Biochemist: The target is the probable chemoreceptor glutamine deamidase CheD from Pirellulaceae.

Target sequence: MLLAEAAPTTGQTHSVGMGQIVLTQAPHTLNSVLGSCVGVALHHPRYEVAILAHVVLPNSQGKAGTPGKFADTAIPELLQQLARAGVPAAGIVARIAGGSNMFGAATGPMQIGEHNIAAVEEALAKARIRIIGKHVGGSKGRRVIVHPTNGNLIVEVVGQPLTTL

Starting binder: MKVTKEELKEMIEKLEEALKEDTPEALLDQIGYMLFGGDDKAFDKFLSPYSGDEHAKKTIKYLKEKLK

Folding the sequences together gives this model.
């Protein structure tokens, strides 16, 4: 992992796109726009490091692809990147957002947002990572920003006050 | 996955509205899955980087052609 060159006083916001995983340190932040995808942010309270995955599909089923694309492969990869950055697994907590269903006719298999939420929760439980904040489901998109200093995940939904997880 | 004409119309309507509200990217997640979820190469290509607005505009154009 390469640390960003020190910016004197201004943090940059790094976008985390579909299927990507990005790790950053203070004063930088991470952001994503989420519909049916689920954003998974991990943070250890004693470290000013954050990592965010933009999970697109619930299960890899052995398919090739970047680890961040699938819930089952994303969580192990998040932990591995934190470990490489010197962050111990014990004490890591999760905040998650997204998994909306933005189309009214979608039922059953078309409710990929609901399936993504369930798969992320299962993968986090298997990794013994406690979820301390959730803003999931519903019918609207979300913009999220993750702050490495304290791990806060700020959720913005158009027409609503900001939510801090 | 097979997408109905009604679903195509809903996709177009919501994308056009989202362009006014500055969040079309959120819709593109589910649209990509509905159109291409069973075809990994097509899905990954759909997820290729454009700006959010540009990607939404190109998607609207594609959906309108498909609706014809």
């Amino acid at each position: 992992m390469l640390l960003a060159e020190a910016a004197p006083t201004t943090g940059q916001t790094h976008s985390v796109g579909m299927g990507q995983i990005v790790l950053t340190q203070a004063p930088h932040t991470l952001n994503s726009v989420l519909g049916s995808c689920v954003g998974v942010a991990l943070h250890h309270p004693r470290y000013e490091v954050a990592i965010l995955a933009h999970v697109v599909l619930p299960n890899s089923q052995g398919k090739a692809g970047t680890p961040g694309k699938f819930a089952d492969t994303a969580i192990p990869e998040l932990l591995q990147q934190l470990a490489r950055a010197g962050v111990p697994a014990a004490g890591i907590v999760a905040r998650i957002a997204g998994g909306s269903n933005m189309f009214g006719a979608a039922t059953g298999p078309m409710q990929i947002g609901e399936h993504n939420i369930a798969a992320v929760e299962e993968a986090l439980a298997k990794a013994r990572i406690r979820i301390i904040g959730k803003h999931v489901g519903g019918s609207k998109g979300r913009r999220v920003i993750v702050h490495p200093t304290n791990g806060n995940l700020i959720v913005e939904v158009v027409g609503q006050p900001l939510t801090t997880l | 996955m097979k997408v109905t004409k009604e679903e195509l119309k809903e996709m177009i309507e919501k994308l056009e509205e989202a362009l006014k509200e500055d969040t079309p990217e959120a819709l593109l997640d589910q649209i990509g899955y509905m159109l291409f979820g069973g075809d990994d190469k097509a899905f990954d290509k759909f997820l290729s980087p454009y700006s959010g607005d540009e990607h939404a505009k190109k998607t609207i154009k594609y959906l309108k052609e498909k609706l014809k």

All structures and binding effects discussed here are computed, not measured.

The first trial makes Glu25→Trp and Leu27→Thr in the binder's second helix. What happens?

Structural biologist: Predicted affinity decreases sharply. Trp25 rests on the target's Val33, as glutamate did, but Thr27 only grazes the target's Met102 and Phe103, where leucine packed. Losing that hydrophobic contact may be costly, though either substitution could be responsible.

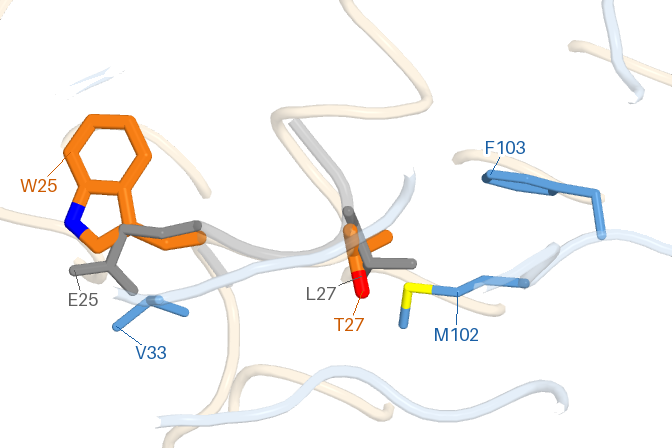
Glu25→Trp and Leu27→Thr near Val33, Met102 and Phe103, with old side chains gray, new ones orange and target residues blue. In every panel, a dashed line is a polar contact in that particular model; the description keeps to bonds found in a majority of the models.

Biochemist: What about Leu27→Val with Asp29→Thr, in the same helix?

Structural biologist: Predicted binding is essentially unchanged. Valine preserves the packing on the target's Met102 and Phe103. Thr29 still touches the target's Cys37 but loses aspartate's hydrogen bonds to the backbone of Gly35 and Cys37, which may therefore be dispensable.

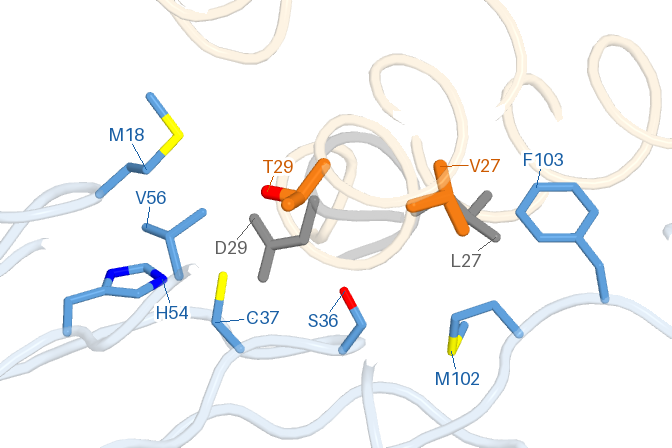
Leu27→Val and Asp29→Thr with the target's Met18, Cys37, Met102 and Phe103.

Biochemist: And Glu7→Met in the first helix, with Asp29→Ala?

Structural biologist: This design is predicted to bind better and becomes the current lead. Met7 packs on the target's Thr107, whereas glutamate hardly reached that loop. Ala29 only brushes its surroundings, perhaps sparing the cost of burying a charge. The binder's Asp22 also gains a salt bridge to the target's Arg143, and its Glu21 meets Val158. Neither substitution can be credited alone.

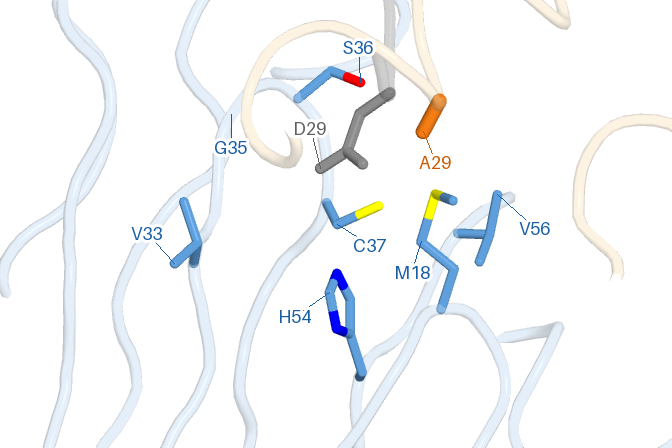
Asp29→Ala near the target's Met18, Gly35, Ser36 and Cys37.

Biochemist: What does Glu21→Pro do, at the end of the first helix?

Structural biologist: The modelled interaction gets much weaker. Position 21 no longer touches the target's Val158, and the neighbouring salt bridge to Arg143 disappears. Proline restricts the backbone and lacks an amide hydrogen, so it probably distorts this turn.

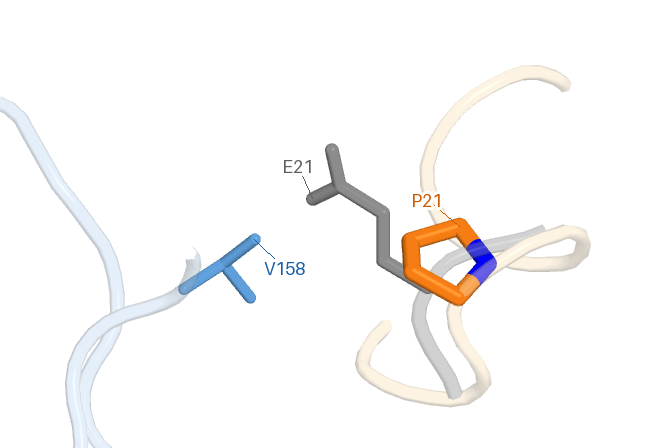
Glu21→Pro beside the target's Val158.

Biochemist: How does Leu27→Phe fare?

Structural biologist: Predicted affinity holds steady. The ring packs on the target's Met102 and Phe103, as leucine did, while the binder's Met11 and Lys14 lose contacts there. Extra bulk seems to bring no net benefit, so we keep leucine.

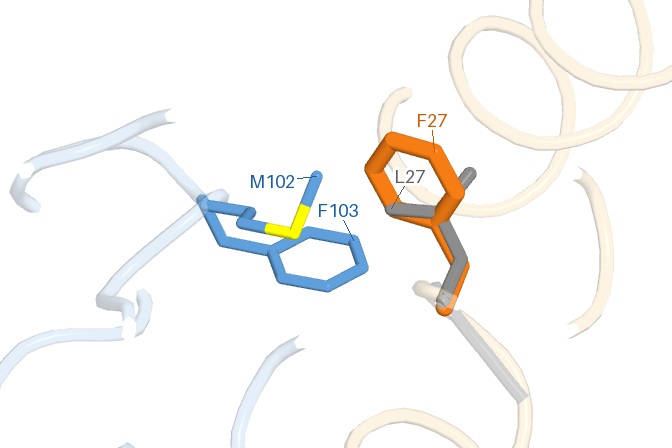
Leu27→Phe against the target's Met102 and Phe103.

Biochemist: Next is Glu25→Arg, with Phe43→Tyr in the third helix.

Structural biologist: The modelled interaction stays about the same, and neither is kept. Arg25 still lies on the target's Val33 despite the reversed charge. Tyr43 retains phenylalanine's packing on the target's Val56 and Leu57, though not on Lys69.

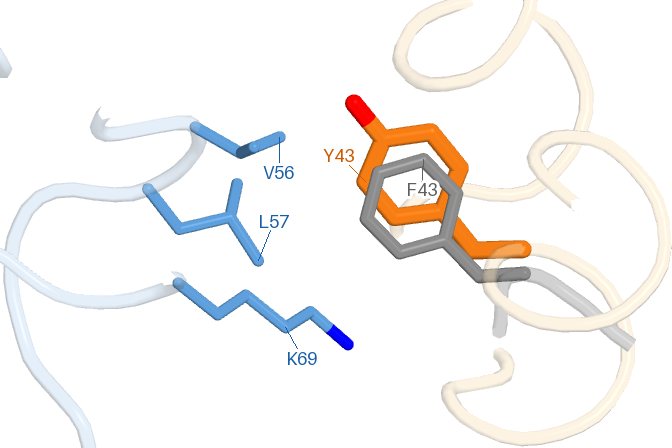
Phe43→Tyr with the target's Val56, Leu57 and Lys69.

Biochemist: What follows from Leu28→Pro and Gln30→Leu, in the second helix?

Structural biologist: Predicted binding is far worse, and the complex has no reliable arrangement. In the current lead, Leu28 touches the target's Met18, while Gln30 hydrogen-bonds to the target's Asn101 and the Met102 backbone. Leucine's side chain cannot make those bonds, and proline may break the helix. Either could matter.

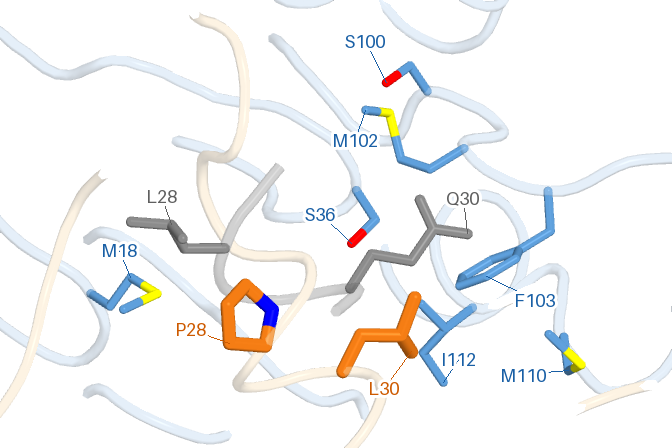
Leu28→Pro and Gln30→Leu with the target's Met18, Ser36, Met102 and Phe103.

Biochemist: And Leu28→Ser with Ile31→Tyr, a turn further along?

Structural biologist: Predicted affinity falls steeply, and the binder's placement is too uncertain to read contacts from. Serine removes a hydrophobic partner for the target's Met18, and tyrosine may be too large where isoleucine packed on the target's Phe103. Both explanations are tentative.

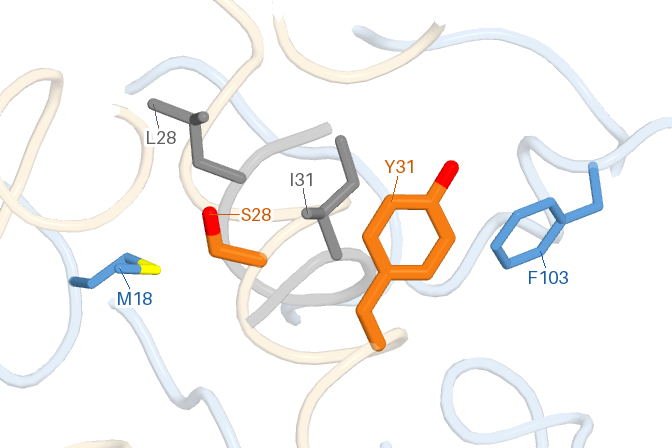
Leu28→Ser and Ile31→Tyr near the target's Met18 and Phe103.

Biochemist: What about Ala29→Val alone?

Structural biologist: There is no appreciable predicted change. Valine packs on the target's Met18, Cys37 and Val56, which alanine only skimmed, but other contacts come and go. Filling this space seems optional, and alanine stays.

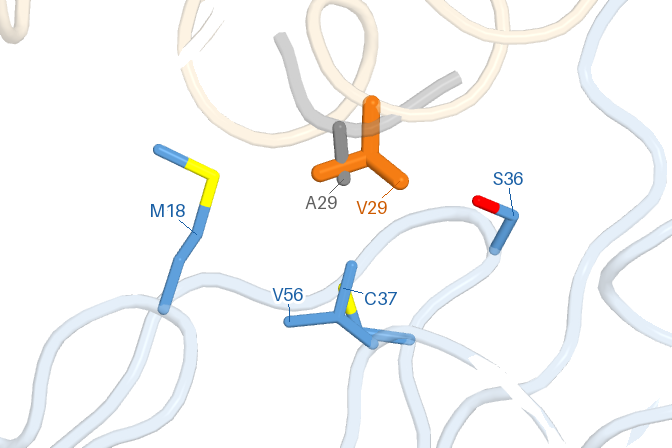
Ala29→Val among the target's Met18, Ser36, Cys37 and Val56.

Biochemist: Then Ala29→Gln with Tyr33→Met, also in the second helix?

Structural biologist: That design is predicted to bind much worse. Gln29 gains hydrogen bonds to the backbone of the target's Val33 and Gly35. The binder's Met33 keeps tyrosine's contact with the target's Leu57 but loses Met110. Burying a longer polar side chain or removing the ring could each outweigh the new bonds.

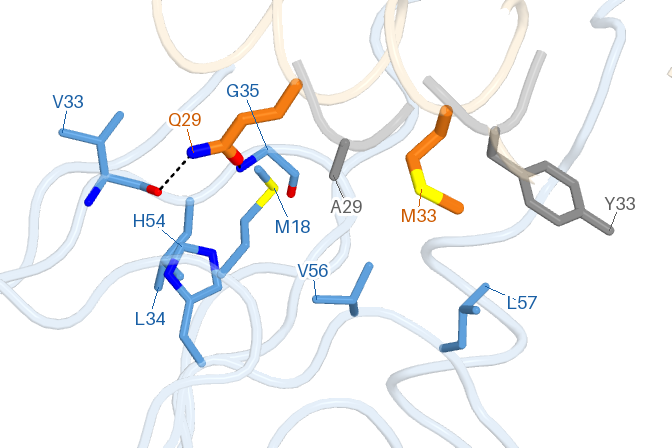
Ala29→Gln and Tyr33→Met near the target's Met18, Val33, Gly35 and Leu57.

Biochemist: How about Gln30→Arg?

Structural biologist: Predicted affinity is about level, so glutamine stays. Arginine loses contact with the target's Ser36 and the Met102 backbone, but still hydrogen-bonds to Asn101 and packs on Phe103. A long hydrogen-bond donor may be sufficient here.

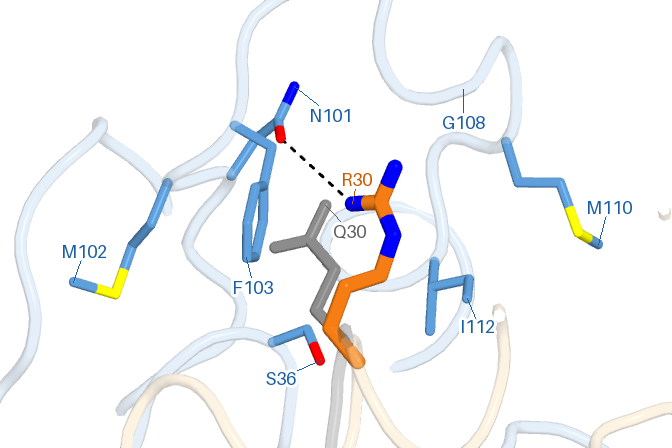
Gln30→Arg near the target's Ser36, Asn101, Met102 and Phe103.

Biochemist: What do Met11→Ile, in the first helix, and Glu25→Ala give?

Structural biologist: The modelled interaction gets weaker. Ile11 still packs on the target's Phe103 and Ala25 on its Val33, while the binder's Phe43 loses the target's Lys69. These contacts don't explain the decline well.

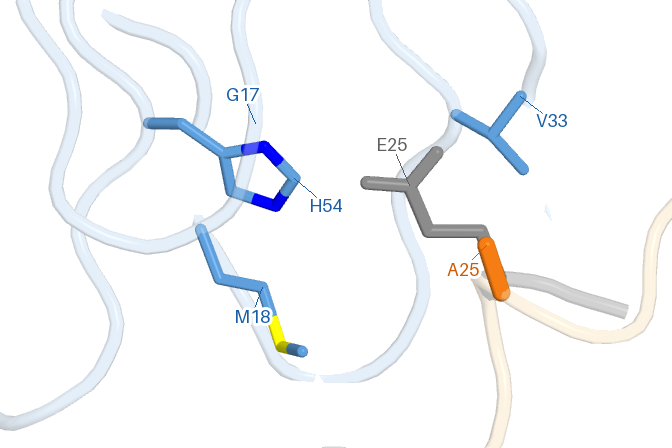
Glu25→Ala near the target's Met18, Val33 and His54.

Biochemist: Now Thr23→Met, at the start of the second helix, with Phe43→Tyr?

Structural biologist: Predicted affinity increases, making this the current lead. Threonine touched only the target's Val33, whereas methionine also reaches Gly141, Arg142 and Arg143, plausibly lying along the nonpolar parts of the arginines. Tyr43 again packs on the target's Val56 and Leu57. Met23 looks the likelier contributor, though this pair cannot settle that.

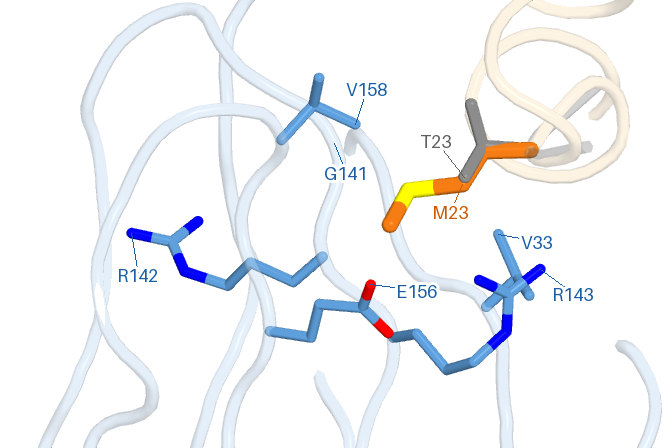
Thr23→Met with the target's Val33, Gly141, Arg142 and Arg143.

Biochemist: What about Glu21→Arg with Leu27→Phe?

Structural biologist: Predicted binding hardly moves, and neither is retained. Phe27 covers the same target residues as leucine, and Arg21 largely leaves the target's Val158. That contact looks expendable, suggesting that proline's earlier cost came from the backbone.

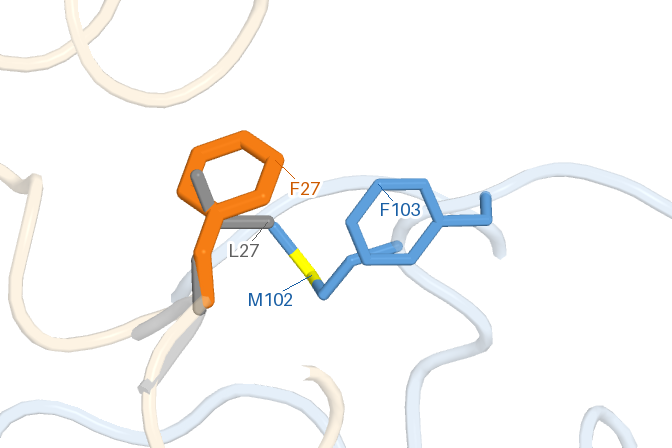
Leu27→Phe beside the target's Met102 and Phe103.

Biochemist: And Leu28→Met?

Structural biologist: The modelled interaction gets stronger, and this becomes the current lead. Leucine had only marginal contact with the target's Met18 in the preceding lead, while methionine packs against it. Nothing else shifts, so the longer, flexible side chain probably closes a hydrophobic gap.

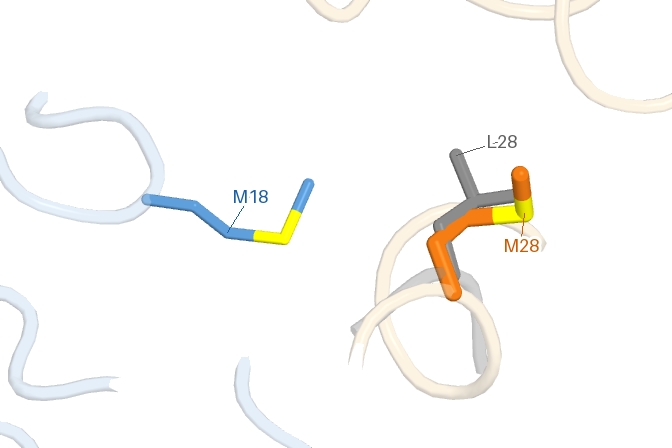
Leu28→Met against the target's Met18.

Biochemist: What does Leu27→Asn do?

Structural biologist: The binder is predicted to bind worse. Asparagine keeps contact with the target's Phe103 but loses Met102. Given the results with valine, phenylalanine and threonine, this patch appears to prefer a nonpolar partner.

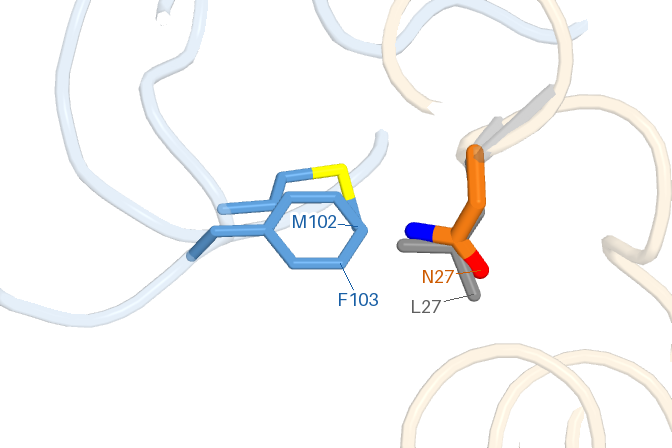
Leu27→Asn near the target's Met102 and Phe103.

Biochemist: How does Tyr43→Phe compare?

Structural biologist: Predicted affinity is much the same, so tyrosine stays. Phenylalanine regains the target's Lys69 while keeping Val56 and Leu57. The hydroxyl seems unimportant, which points to Met23 as the source of their joint gain.

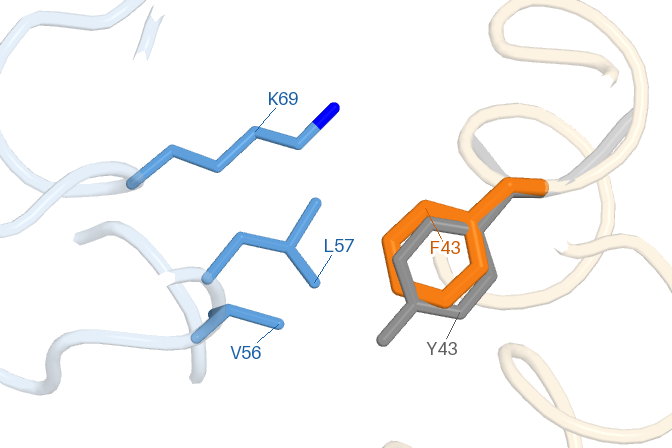
Tyr43→Phe with the target's Val56, Leu57 and Lys69.

Biochemist: And Tyr43→Phe with Ser48→Ala, in the loop after the third helix?

Structural biologist: Again the modelled interaction is effectively unchanged, and neither is kept. Phe43 packs as just described, and neither serine nor alanine at 48 makes lasting contact with the target.

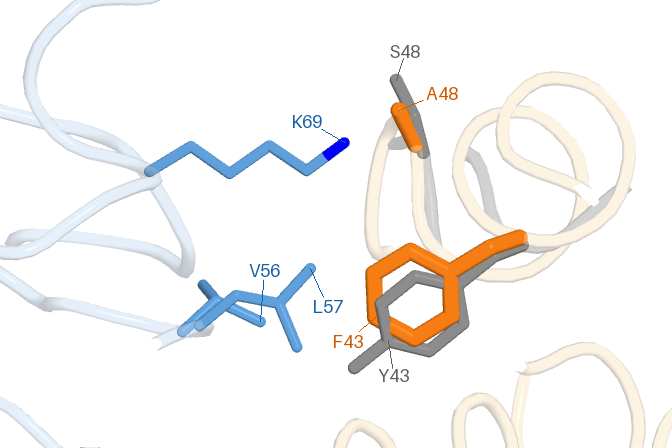
Tyr43→Phe and Ser48→Ala, with the target's Val56, Leu57 and Lys69.

Biochemist: Which design is best overall?

Structural biologist: The one carrying Glu7→Met, Thr23→Met, Leu28→Met, Asp29→Ala and Phe43→Tyr. It is predicted to bind far better than the starting binder, with a confidently modelled interface.

Final sequence: MKVTKEMLKEMIEKLEEALKEDMPEALMAQIGYMLFGGDDKAYDKFLSPYSGDEHAKKTIKYLKEKLK

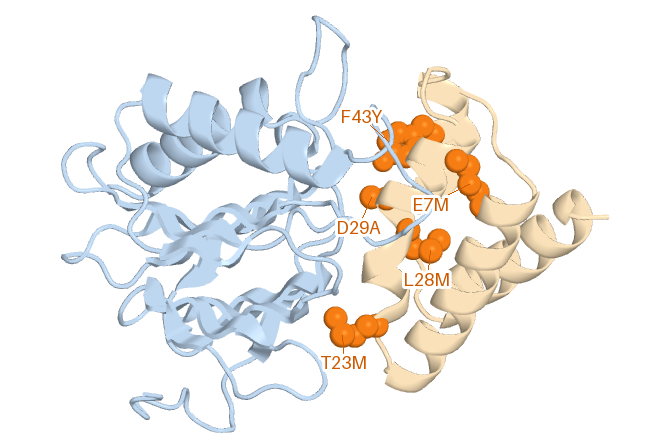
The final complex, with the target pale blue, the binder pale orange and side chains that differ from the start as orange spheres.

Biochemist: What does this target want from a binder?

Structural biologist: The predictions favor hydrophobic cover for the target's loop around Met102, Phe103 and Met110, supplied by binder positions 7, 11, 27, 31 and 34. At 27, leucine, valine and phenylalanine all serve. Methionine is favored at 23, reaching the target's Gly141 to Arg143, and at 28, against its Met18. Position 29 suits a small side chain, 30 a long hydrogen-bond donor for the target's Asn101, and 43 an aromatic ring for its Val56 and Leu57.

The favored design also keeps Tyr33 against the target's Leu57, Met110 and Ile112. Its Asp22, Asp40 and Asp44 form salt bridges to the target's Arg143, Lys63 and Lys69, respectively, though those acids are never varied.

The predictions argue against proline at 21 and small polar residues at 27. The pairs Pro28 with Leu30, Ser28 with Tyr31, Gln29 with Met33, and Ile11 with Ala25 are also disfavored, although the blame within each remains unresolved.